# Side-chain edits in an antibody Fv modelled against HypA

The target was the hydrogenase maturation nickel metallochaperone HypA from Actinomycetota.

Target sequence: MGEITTFRCTDCGYESAAIRWGVSVTDPRRRFLPAQCLSCKEYVEVDLTGADLLVDDFFCPTCGAQVFFVERADAYACPKCGGTHVGPHQGPAYW

Starting Fv, numbered sequentially along each chain: VH: QVQLVQSGAEVKKPGASVKVSCKGSGYTFTASHIHWVRQAPGQRLEWIGEIDPEDGEAKYNQKFKGRVTLTVDISASTAYMELSSLRSEDTAVYYCARGKTFMGQLTFKIWGQGTLVTVSS VL: DVVMTQSPLSLPVTPGEPASISCRSSQSLLDSNGYTHLNWYLQKPGQSPQLLIYGASNRASGVPDRFSGSGSGTDFTLKISRVEAEDVGVYYCMQALQTPYTFGQGTKVEIK

This is the structural model for those sequences.
């Protein structure tokens, strides 16, 4: 089920843009995953539709640096303060 | 199309060196490490080392320490493996492979075609 | 170094029958995030290795669903539900947890 999520830091108030996470409810071929940019440290969405995860490279849509995919976890690094109290907050909408 | 193309077969005498090239195409060369793996006749695959093209840092299997050097030429999208002080037991097919990591899991889906190096007196 | 041990080393099969290959590691391949760093490769005669399975159980794209992987920790199995003629070659398990990355001895699958 495709959700729309923001990553929020409880220490400093950082909030990411809205991120699509999962598989589209209307087209199961469409898939997005959250990632963190290795350069700007922002949480971003990455379009995996039609991608081969073992071949294709994925880049931050803002700065063009490589990203690493985040998994669902209780702690994430904050790009603003460097703390670890960042978590995903699912909104009411689906995509 | 992502591919790795290696230099041709080599015949060497003991004590010589060999330098094998591996040219990447169809992807951003600096986005992935290049790994080197060899296979002697009838033997298992053996990891030699890896190089990060972005900064040129290499890691080596200690078995080859002091005899192997990994380098890159970013402008040519090419990695090189040089093996010195060759012995007859270094006769093998040498492969390069593109290391790809997903969720911390390393795979080699893209391989070069292999380069036969024969060391004989 | 992590030692990878395969059995059997030779596996003659009749086409259409199942095949099963065992791989054992000298230490756990499970990381702290719950991922298992065990890959399976097939090397067909005269070819480079091709990735079949990563993370013990995930098929790489383009790999037929007759191939499946299982296991965790130190014991792993690759199964071919119905062997076809194009499946002949040498199968290797590989640990990708820590350097030096290491391969099993190989299992030669051939038609009898």
């Amino acid at each position: 089920m495709g959700e729309i999520t923001t990553f929020r830091c409880t220490d400093c108030g950082y909030e990411s843009a809205a991120i699509r996470w999962g598989v589209s409810v209307t087209d199961p071929r469409r898939r997005f995953l959250p990632a963190q940019c290795l350069s700007c440290k922002e949480y971003v969405e990455v379009d995996l539709t039609g991608a081969d995860l073992l071949v294709d490279d994925f880049f931050c849509p803002t700065c063009g640096a490589q990203v690493f995919f985040v998994e669902r976890a209780d702690a994430y690094a904050c790009p603003k303060c460097g703390g670890t109290h960042v978590g995903p907050h699912q909104g009411p909408a689906y995509w | 199309q992502v591919q790795l193309v290696q230099s041709g077969a080599e015949v060497k005498k003991p004590g010589a060196s060999v330098k094998v090239s591996c040219k990447g195409s169809g992807y951003t060369f600096t986005a992935s490490h290049i790994h080197w793996v060899r296979q002697a006749p009838g033997q298992r695959l053996e990891w030699i080392g890896e190089i990060d093209p972005e900064d040129g840092e290499a890691k080596y299997n200690q078995k080859f320490k002091g005899r192997v050097t990994l380098t890159v030429d970013i402008s040519a999208s090419t990695a090189y493996m040089e093996l010195s002080s060759l012995r007859s037991e270094d006769t093998a097919v040498y492969y390069c492979a593109r290391g790809k990591t997903f969720m911390g899991q390393l795979t080699f889906k893209i391989w070069g075609q292999g380069t036969l190096v024969t060391v004989s007196s | 170094d992590v030692v990878m041990t395969q059995s059997p080393l030779s596996l003659p099969v009749t086409p259409g029958e199942p095949a099963s290959i065992s791989c054992r590691s000298s230490q756990s391949l499970l990381d702290s995030n719950g991922y298992t760093h065990l890959n399976w490769y097939l090397q067909k005669p005269g070819q480079s290795p091709q990735l079949l399975i990563y993370g013990a159980s995930n098929r790489a794209s383009g790999v037929p669903d007759r191939f499946s992987g299982s296991g965790s920790g130190t014991d792993f199995t690759l199964k071919i539900s119905r062997v076809e003629a194009e499946d002949v070659g040498v199968y290797y398990c590989m640990q990708a947890l820590q350097t030096p990355y290491t391969f099993g001895q190989g299992t030669k699958v051939e038609i009898k």

All structures and outcomes described here were predicted by a structural model and remain unverified by experiment.

1. VH A31N, VH T107L and VL Y35L together seemed to hurt predicted binding. VH N31 formed hydrogen bonds to target D57 and Q66, where alanine had only packed, and VH L107 kept the contact with target L54. However, VL L35 lost the tyrosine's hydrogen bond and packing with target E71. The salt bridges from VH R98 to target D57 and from VH K109 to target D52 also disappeared, and these losses probably outweighed the gains.

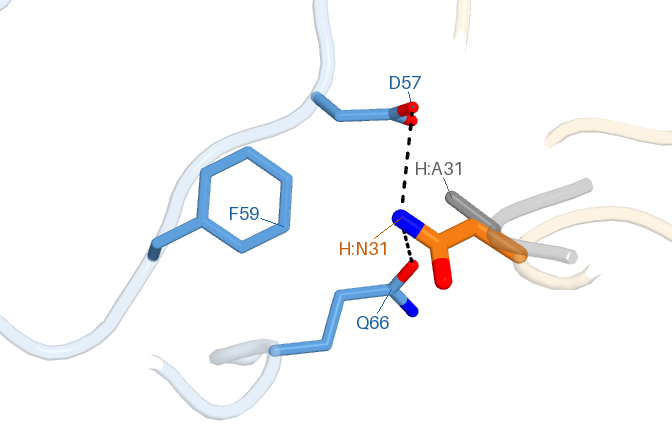
VH A31N beside target D57, F59 and Q66, with the old side chain gray, the new one orange and the target residues blue. Dashes in these pictures mark polar contacts in a single prediction; only those that persist from model to model count as bonds in the text.

2. With VH A31G and VL Y35N, the variant was expected to grip the target about as tightly as the parent, which was retained. VH G31 gave up the alanine's packing and only grazed target Q66, while VL N35 lost steady contact with target E71. Either these contacts mattered little, or a new backbone hydrogen bond from VH T28 to target D57 compensated.

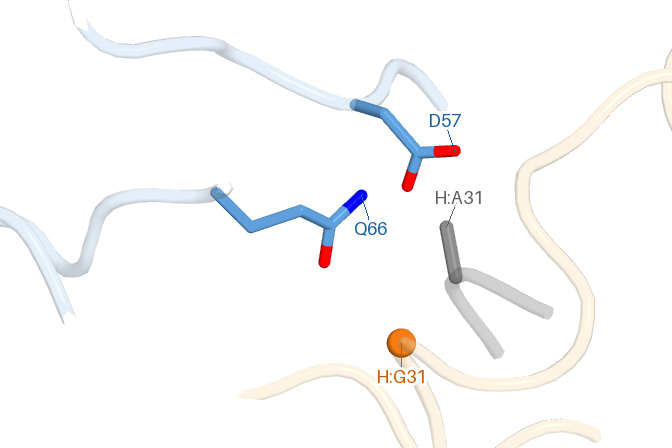
VH A31G beside target D57 and Q66.

3. Following VH R98K, F102V and K109W, the modelled complex was far less stable. The variant could not be placed reliably on the target. In the parent, VH R98 and K109 had paired with target D57 and D52, and VH F102 had rested against target L33, L53 and F69. Disturbing either the charge pairs or the aromatic packing could have caused the decline.

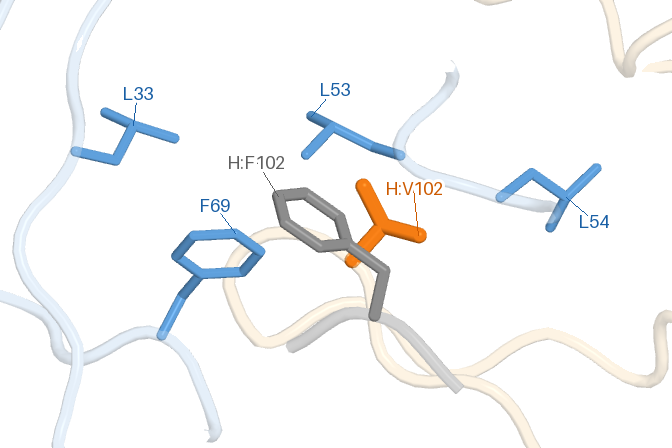
VH F102V with target L33, L53, L54 and F69.

4. VH T28E, E54L and T107I appeared to harm binding in the model. VH E28 lost the threonine's packing on target F59 and brought a like charge near target D57. VH L54 lost a marginal contact with target Q66. VH I107 still lay against target L54, but the salt bridge between VH K109 and target D52 vanished, as it had in the variant carrying VH L107.

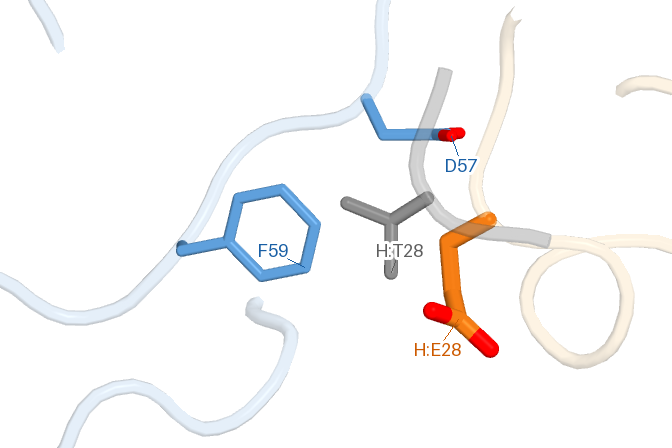
VH T28E near target D57 and F59.

5. Once VH A31N, F102Y and M103L were made, the Fv was predicted to hold the target more tightly, and it became the parent. VH N31 added hydrogen bonds to target D57 and Q66 while packing on both, this time with the salt bridges intact. VH Y102 kept the phenylalanine's hydrophobic partners, and VH L103 kept target F69 but released E71. The new polar bonds plausibly outweighed the loss of one between VL S61 and target D52, although no edit was tested alone.

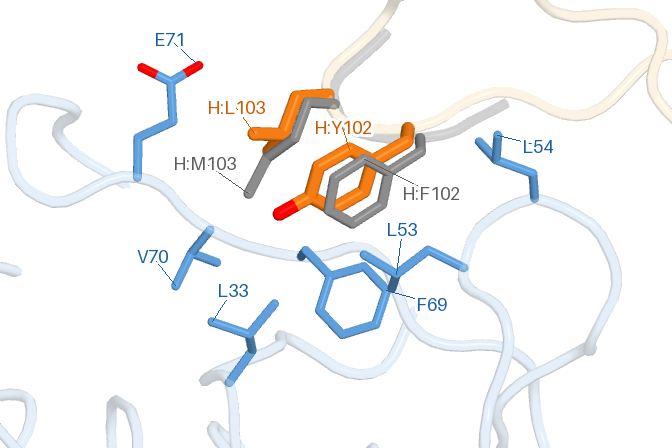
VH F102Y and M103L with target L33, L53, F69 and E71.

6. After VL L29P and Y35L, the computed complex was less stable. VL L35 merely brushed target E71, which the tyrosine had both packed against and hydrogen bonded. Neither residue at VL position 29 made steady target contact, so any effect of the proline was presumably on loop shape.

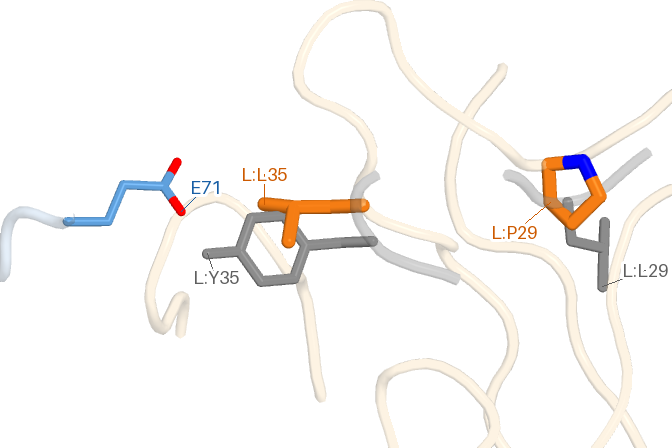
VL Y35L and L29P with target E71.

7. VH N31M, VH Y102G and VL Y54V seemed to weaken predicted binding. VH M31 reached target F59 but lost the asparagine's hydrogen bonds, and VH G102 had no ring to cover target L53 and F69. VL V54 still touched target L54, whereas VH K109 let go of target D52 and V55. Gains elsewhere, including the restored VL S61 hydrogen bond, apparently did not make up the difference.

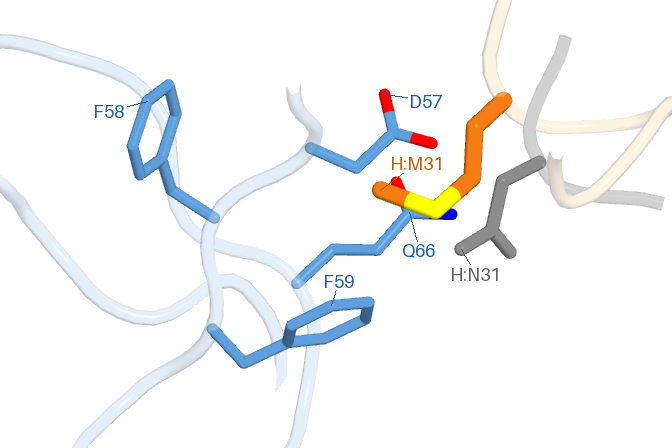
VH N31M beside target D57, F58, F59 and Q66.

8. With VH Y27L and R98S, the expected grip was far looser than the parent's. No dependable binding geometry emerged. VH Y27 had hardly touched target D57, whereas VH R98 had formed a salt bridge with it and a hydrogen bond to the backbone of target V55. Serine lacks the arginine's reach and charge, making that edit the likelier cause.

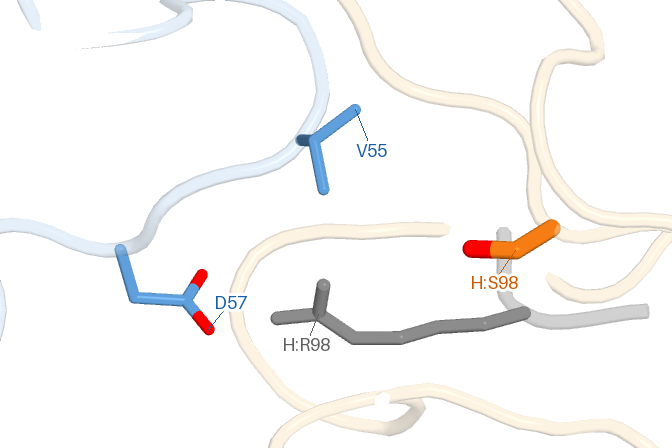
VH R98S with target V55 and D57.

9. Following VH K100P, T101N and G104Y, predicted stability fell sharply. The variant's position on the target was uncertain, so its contacts could not explain the result. Of the replaced residues, only VH K100 had steadily engaged the target, packing on its L54, bonding to its D56 backbone and pairing with its D57. The combined edits may also have reshaped CDR-H3.

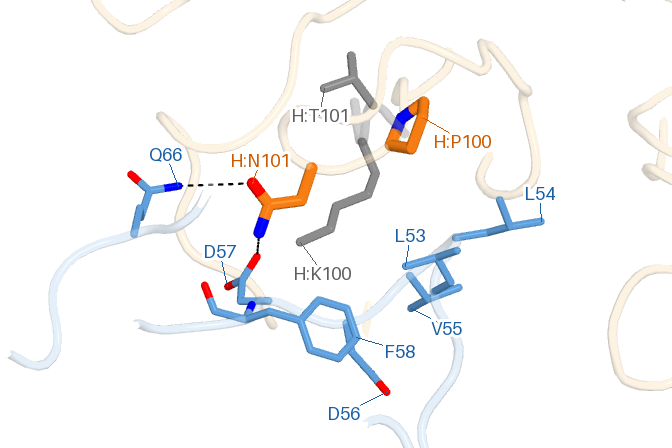
VH K100P and T101N near target L54, D56 and D57.

10. VH R98P, Y102M and T107S appeared to damage modelled binding severely. The model settled on no reliable arrangement. Proline could not supply the polar contacts of VH R98, and methionine replaced the flat ring that had lain against target L33, L53 and F69. VH T107 had only skimmed target L54, so its replacement probably mattered less.

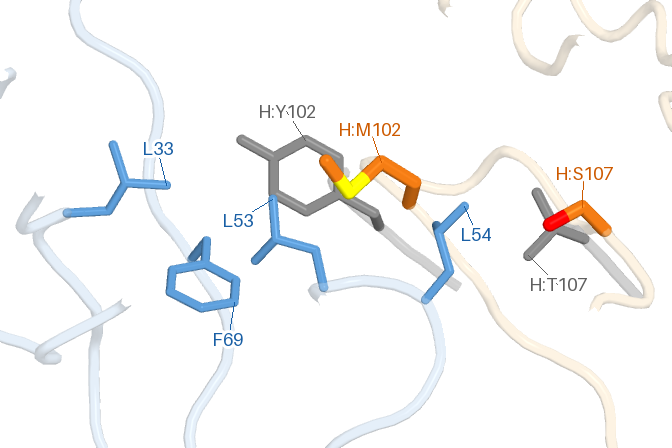
VH Y102M and T107S, laid onto the parent's pose, with target L33, L53, L54 and F69.

11. Once VH N31I, Y102F and T107I were made, the Fv was predicted to hold the target more loosely. VH I31 packed on target D57, F59 and Q66 without the asparagine's hydrogen bonds. VH F102 exchanged target L33 for L54, against which VH I107 also packed. Meanwhile VH L103 left target F69 and VH K109 lost its salt bridge, again suggesting that bulk at VH position 107 unsettled its neighbours.

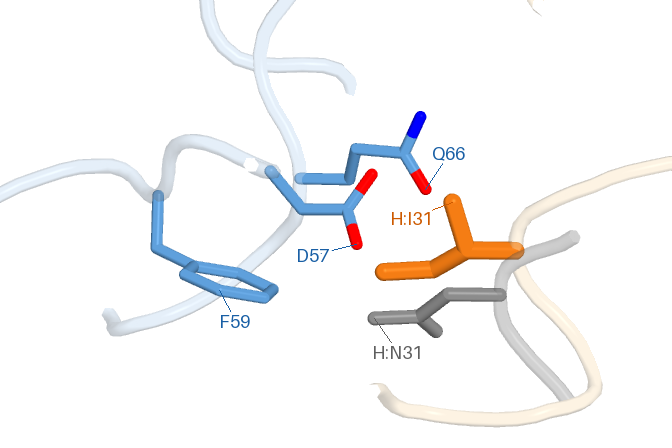
VH N31I beside target D57, F59 and Q66.

12. After VH K100P and Y102T, the modelled complex was much less stable. No trustworthy pose was obtained. The edits removed both the charge that had paired with target D57 and the ring that had covered target L53 and F69, a surface that threonine was probably too small to span.

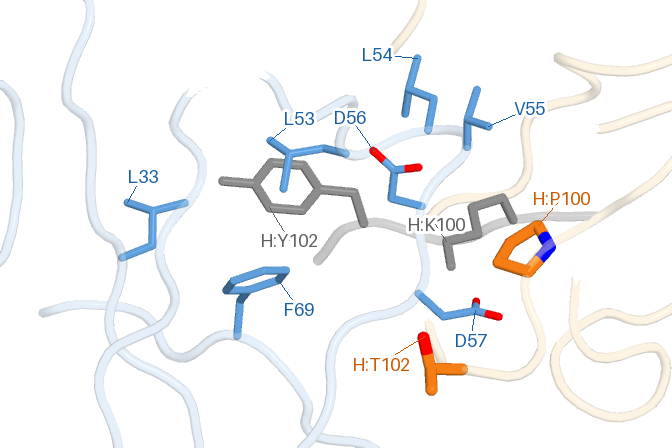
VH K100P and Y102T, laid onto the parent's pose, with target L53, L54, D56, D57 and F69.

13. VH K100P and T107A seemed to help predicted binding, and both were carried forward. VH P100 lost the lysine's polar contacts but stayed against target L54, where VH A107 now packed more fully than threonine had. The pose shifted: VH T28 gained hydrogen bonds to target D57, VH R98 traded its salt bridge for packing on target V55, and VH Y102 left target L33. Proline was therefore acceptable here, unlike in variants 9 and 12, perhaps because its neighbours allowed the loop to reseat.

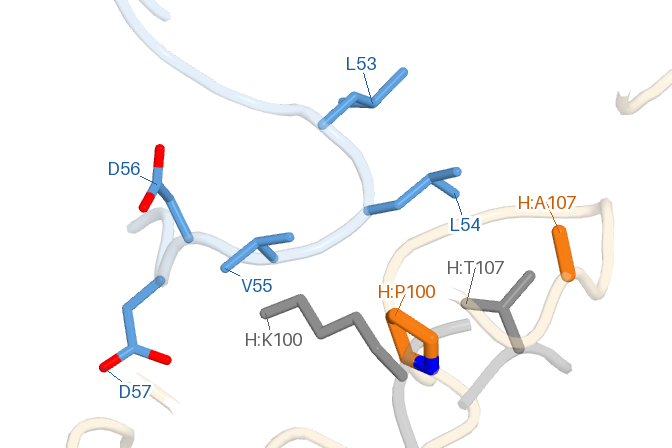
VH K100P and T107A along target residues L53 to D57.

14. With VH Y102L and L103R, the variant was expected to grip far more loosely than the parent. In the shifted parent, VH Y102 had packed on target L53, F58 and F69, hydrogen bonded to the backbone of target L53 and D56, and paired its own backbone with that of target F69. Leucine kept only the packing on target L53 and F69. VH R103 abandoned those same residues for target F68 and Y76, suggesting that a charged side chain suited the hydrophobic patch poorly.

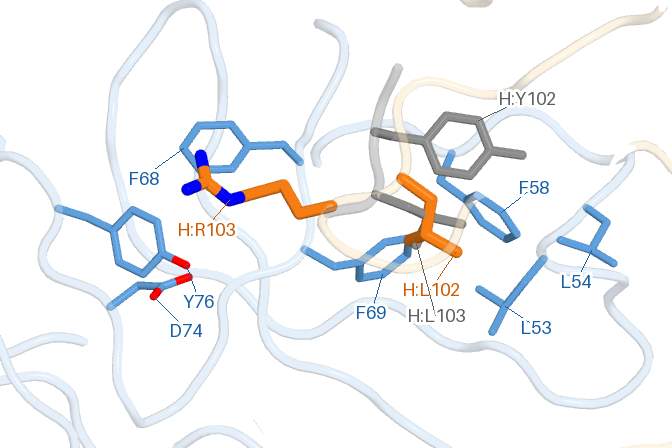
VH Y102L and L103R with target L53, F58, F68, F69 and Y76.

15. Following VH G104Y, VL L30Q and VL Y35L, the computed complex was more stable, and this variant became the parent. VH Y104 packed on target F68 and E71, which glycine had scarcely reached. VL Q30, like the leucine before it, made no steady contact. VL L35 packed on target E71, and in contrast to variants 1 and 6, the tyrosine it replaced had no hydrogen bond to lose. The added packing probably accounted for the gain.

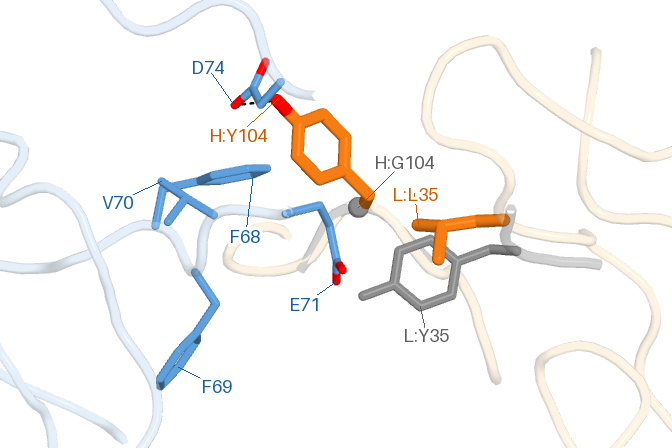
VH G104Y and VL Y35L near target F68 and E71.

16. VH P100N and Y104V appeared to impair predicted binding greatly. VH N100 still packed on target L54, but the shorter VH V104 lost target F68 and E71. VH Y102 also lost its hydrogen bonds to the backbone of target L53 and D56, possibly because the proline or the neighbouring ring had helped to position it.

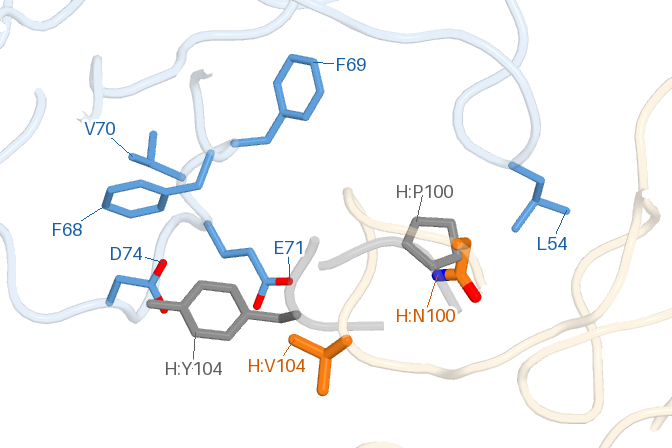
VH Y104V and P100N with target L54, F68 and E71.

Variant 15 was the best design overall and was predicted to bind far better than the start. It carried VH A31N, K100P, F102Y, M103L, G104Y and T107A, together with VL L30Q and Y35L.

Final sequence: VH: QVQLVQSGAEVKKPGASVKVSCKGSGYTFTNSHIHWVRQAPGQRLEWIGEIDPEDGEAKYNQKFKGRVTLTVDISASTAYMELSSLRSEDTAVYYCARGPTYLYQLAFKIWGQGTLVTVSS VL: DVVMTQSPLSLPVTPGEPASISCRSSQSLQDSNGLTHLNWYLQKPGQSPQLLIYGASNRASGVPDRFSGSGSGTDFTLKISRVEAEDVGVYYCMQALQTPYTFGQGTKVEIK

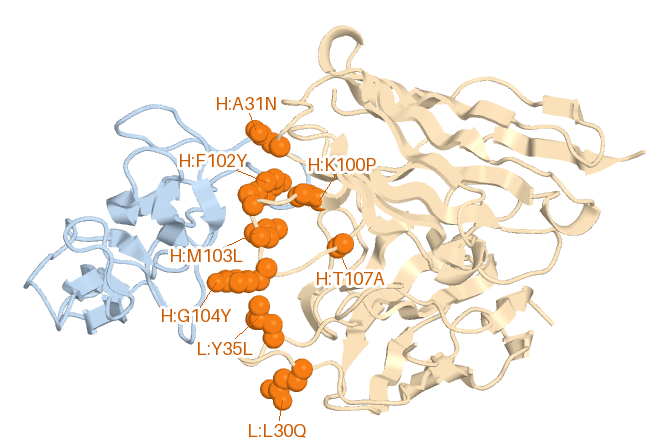
The whole final complex, with the target pale blue, the binder pale orange and the side chains that differ from the start as orange spheres.

The predictions favoured an interface carried mainly by CDR-H3, although the edits always came in groups and each preference is an inference. At its centre, tyrosine at VH 102 combined aromatic packing on target L53, F58 and F69 with hydrogen bonds to the target backbone. Leucine at VH 103 extended that hydrophobic contact, and an aromatic ring at VH 104 covered target F68 and E71, with VL L35 also meeting the latter. Compact proline and alanine at VH 100 and 107, introduced together, suited target L54. The target's acidic loop favoured polar partners: VH R98 for the backbone of its L54 and V55, VH K109 for its D52 and VH T28 for its D57. Nearby, asparagine at VH 31 supplied a hydrogen bond to target Q66.

The predictions disfavoured every variant that replaced VH R98, put a non-aromatic residue at VH 102, enlarged VH 107 to leucine or isoleucine, or lost the salt bridge between VH K109 and target D52. Exchanging VH N31 for a hydrophobic residue also accompanied poorer outcomes. VH K100P, VH G104Y and VL Y35L each appeared in both better and worse variants, so they were favoured only with suitable neighbours and a suitable pose.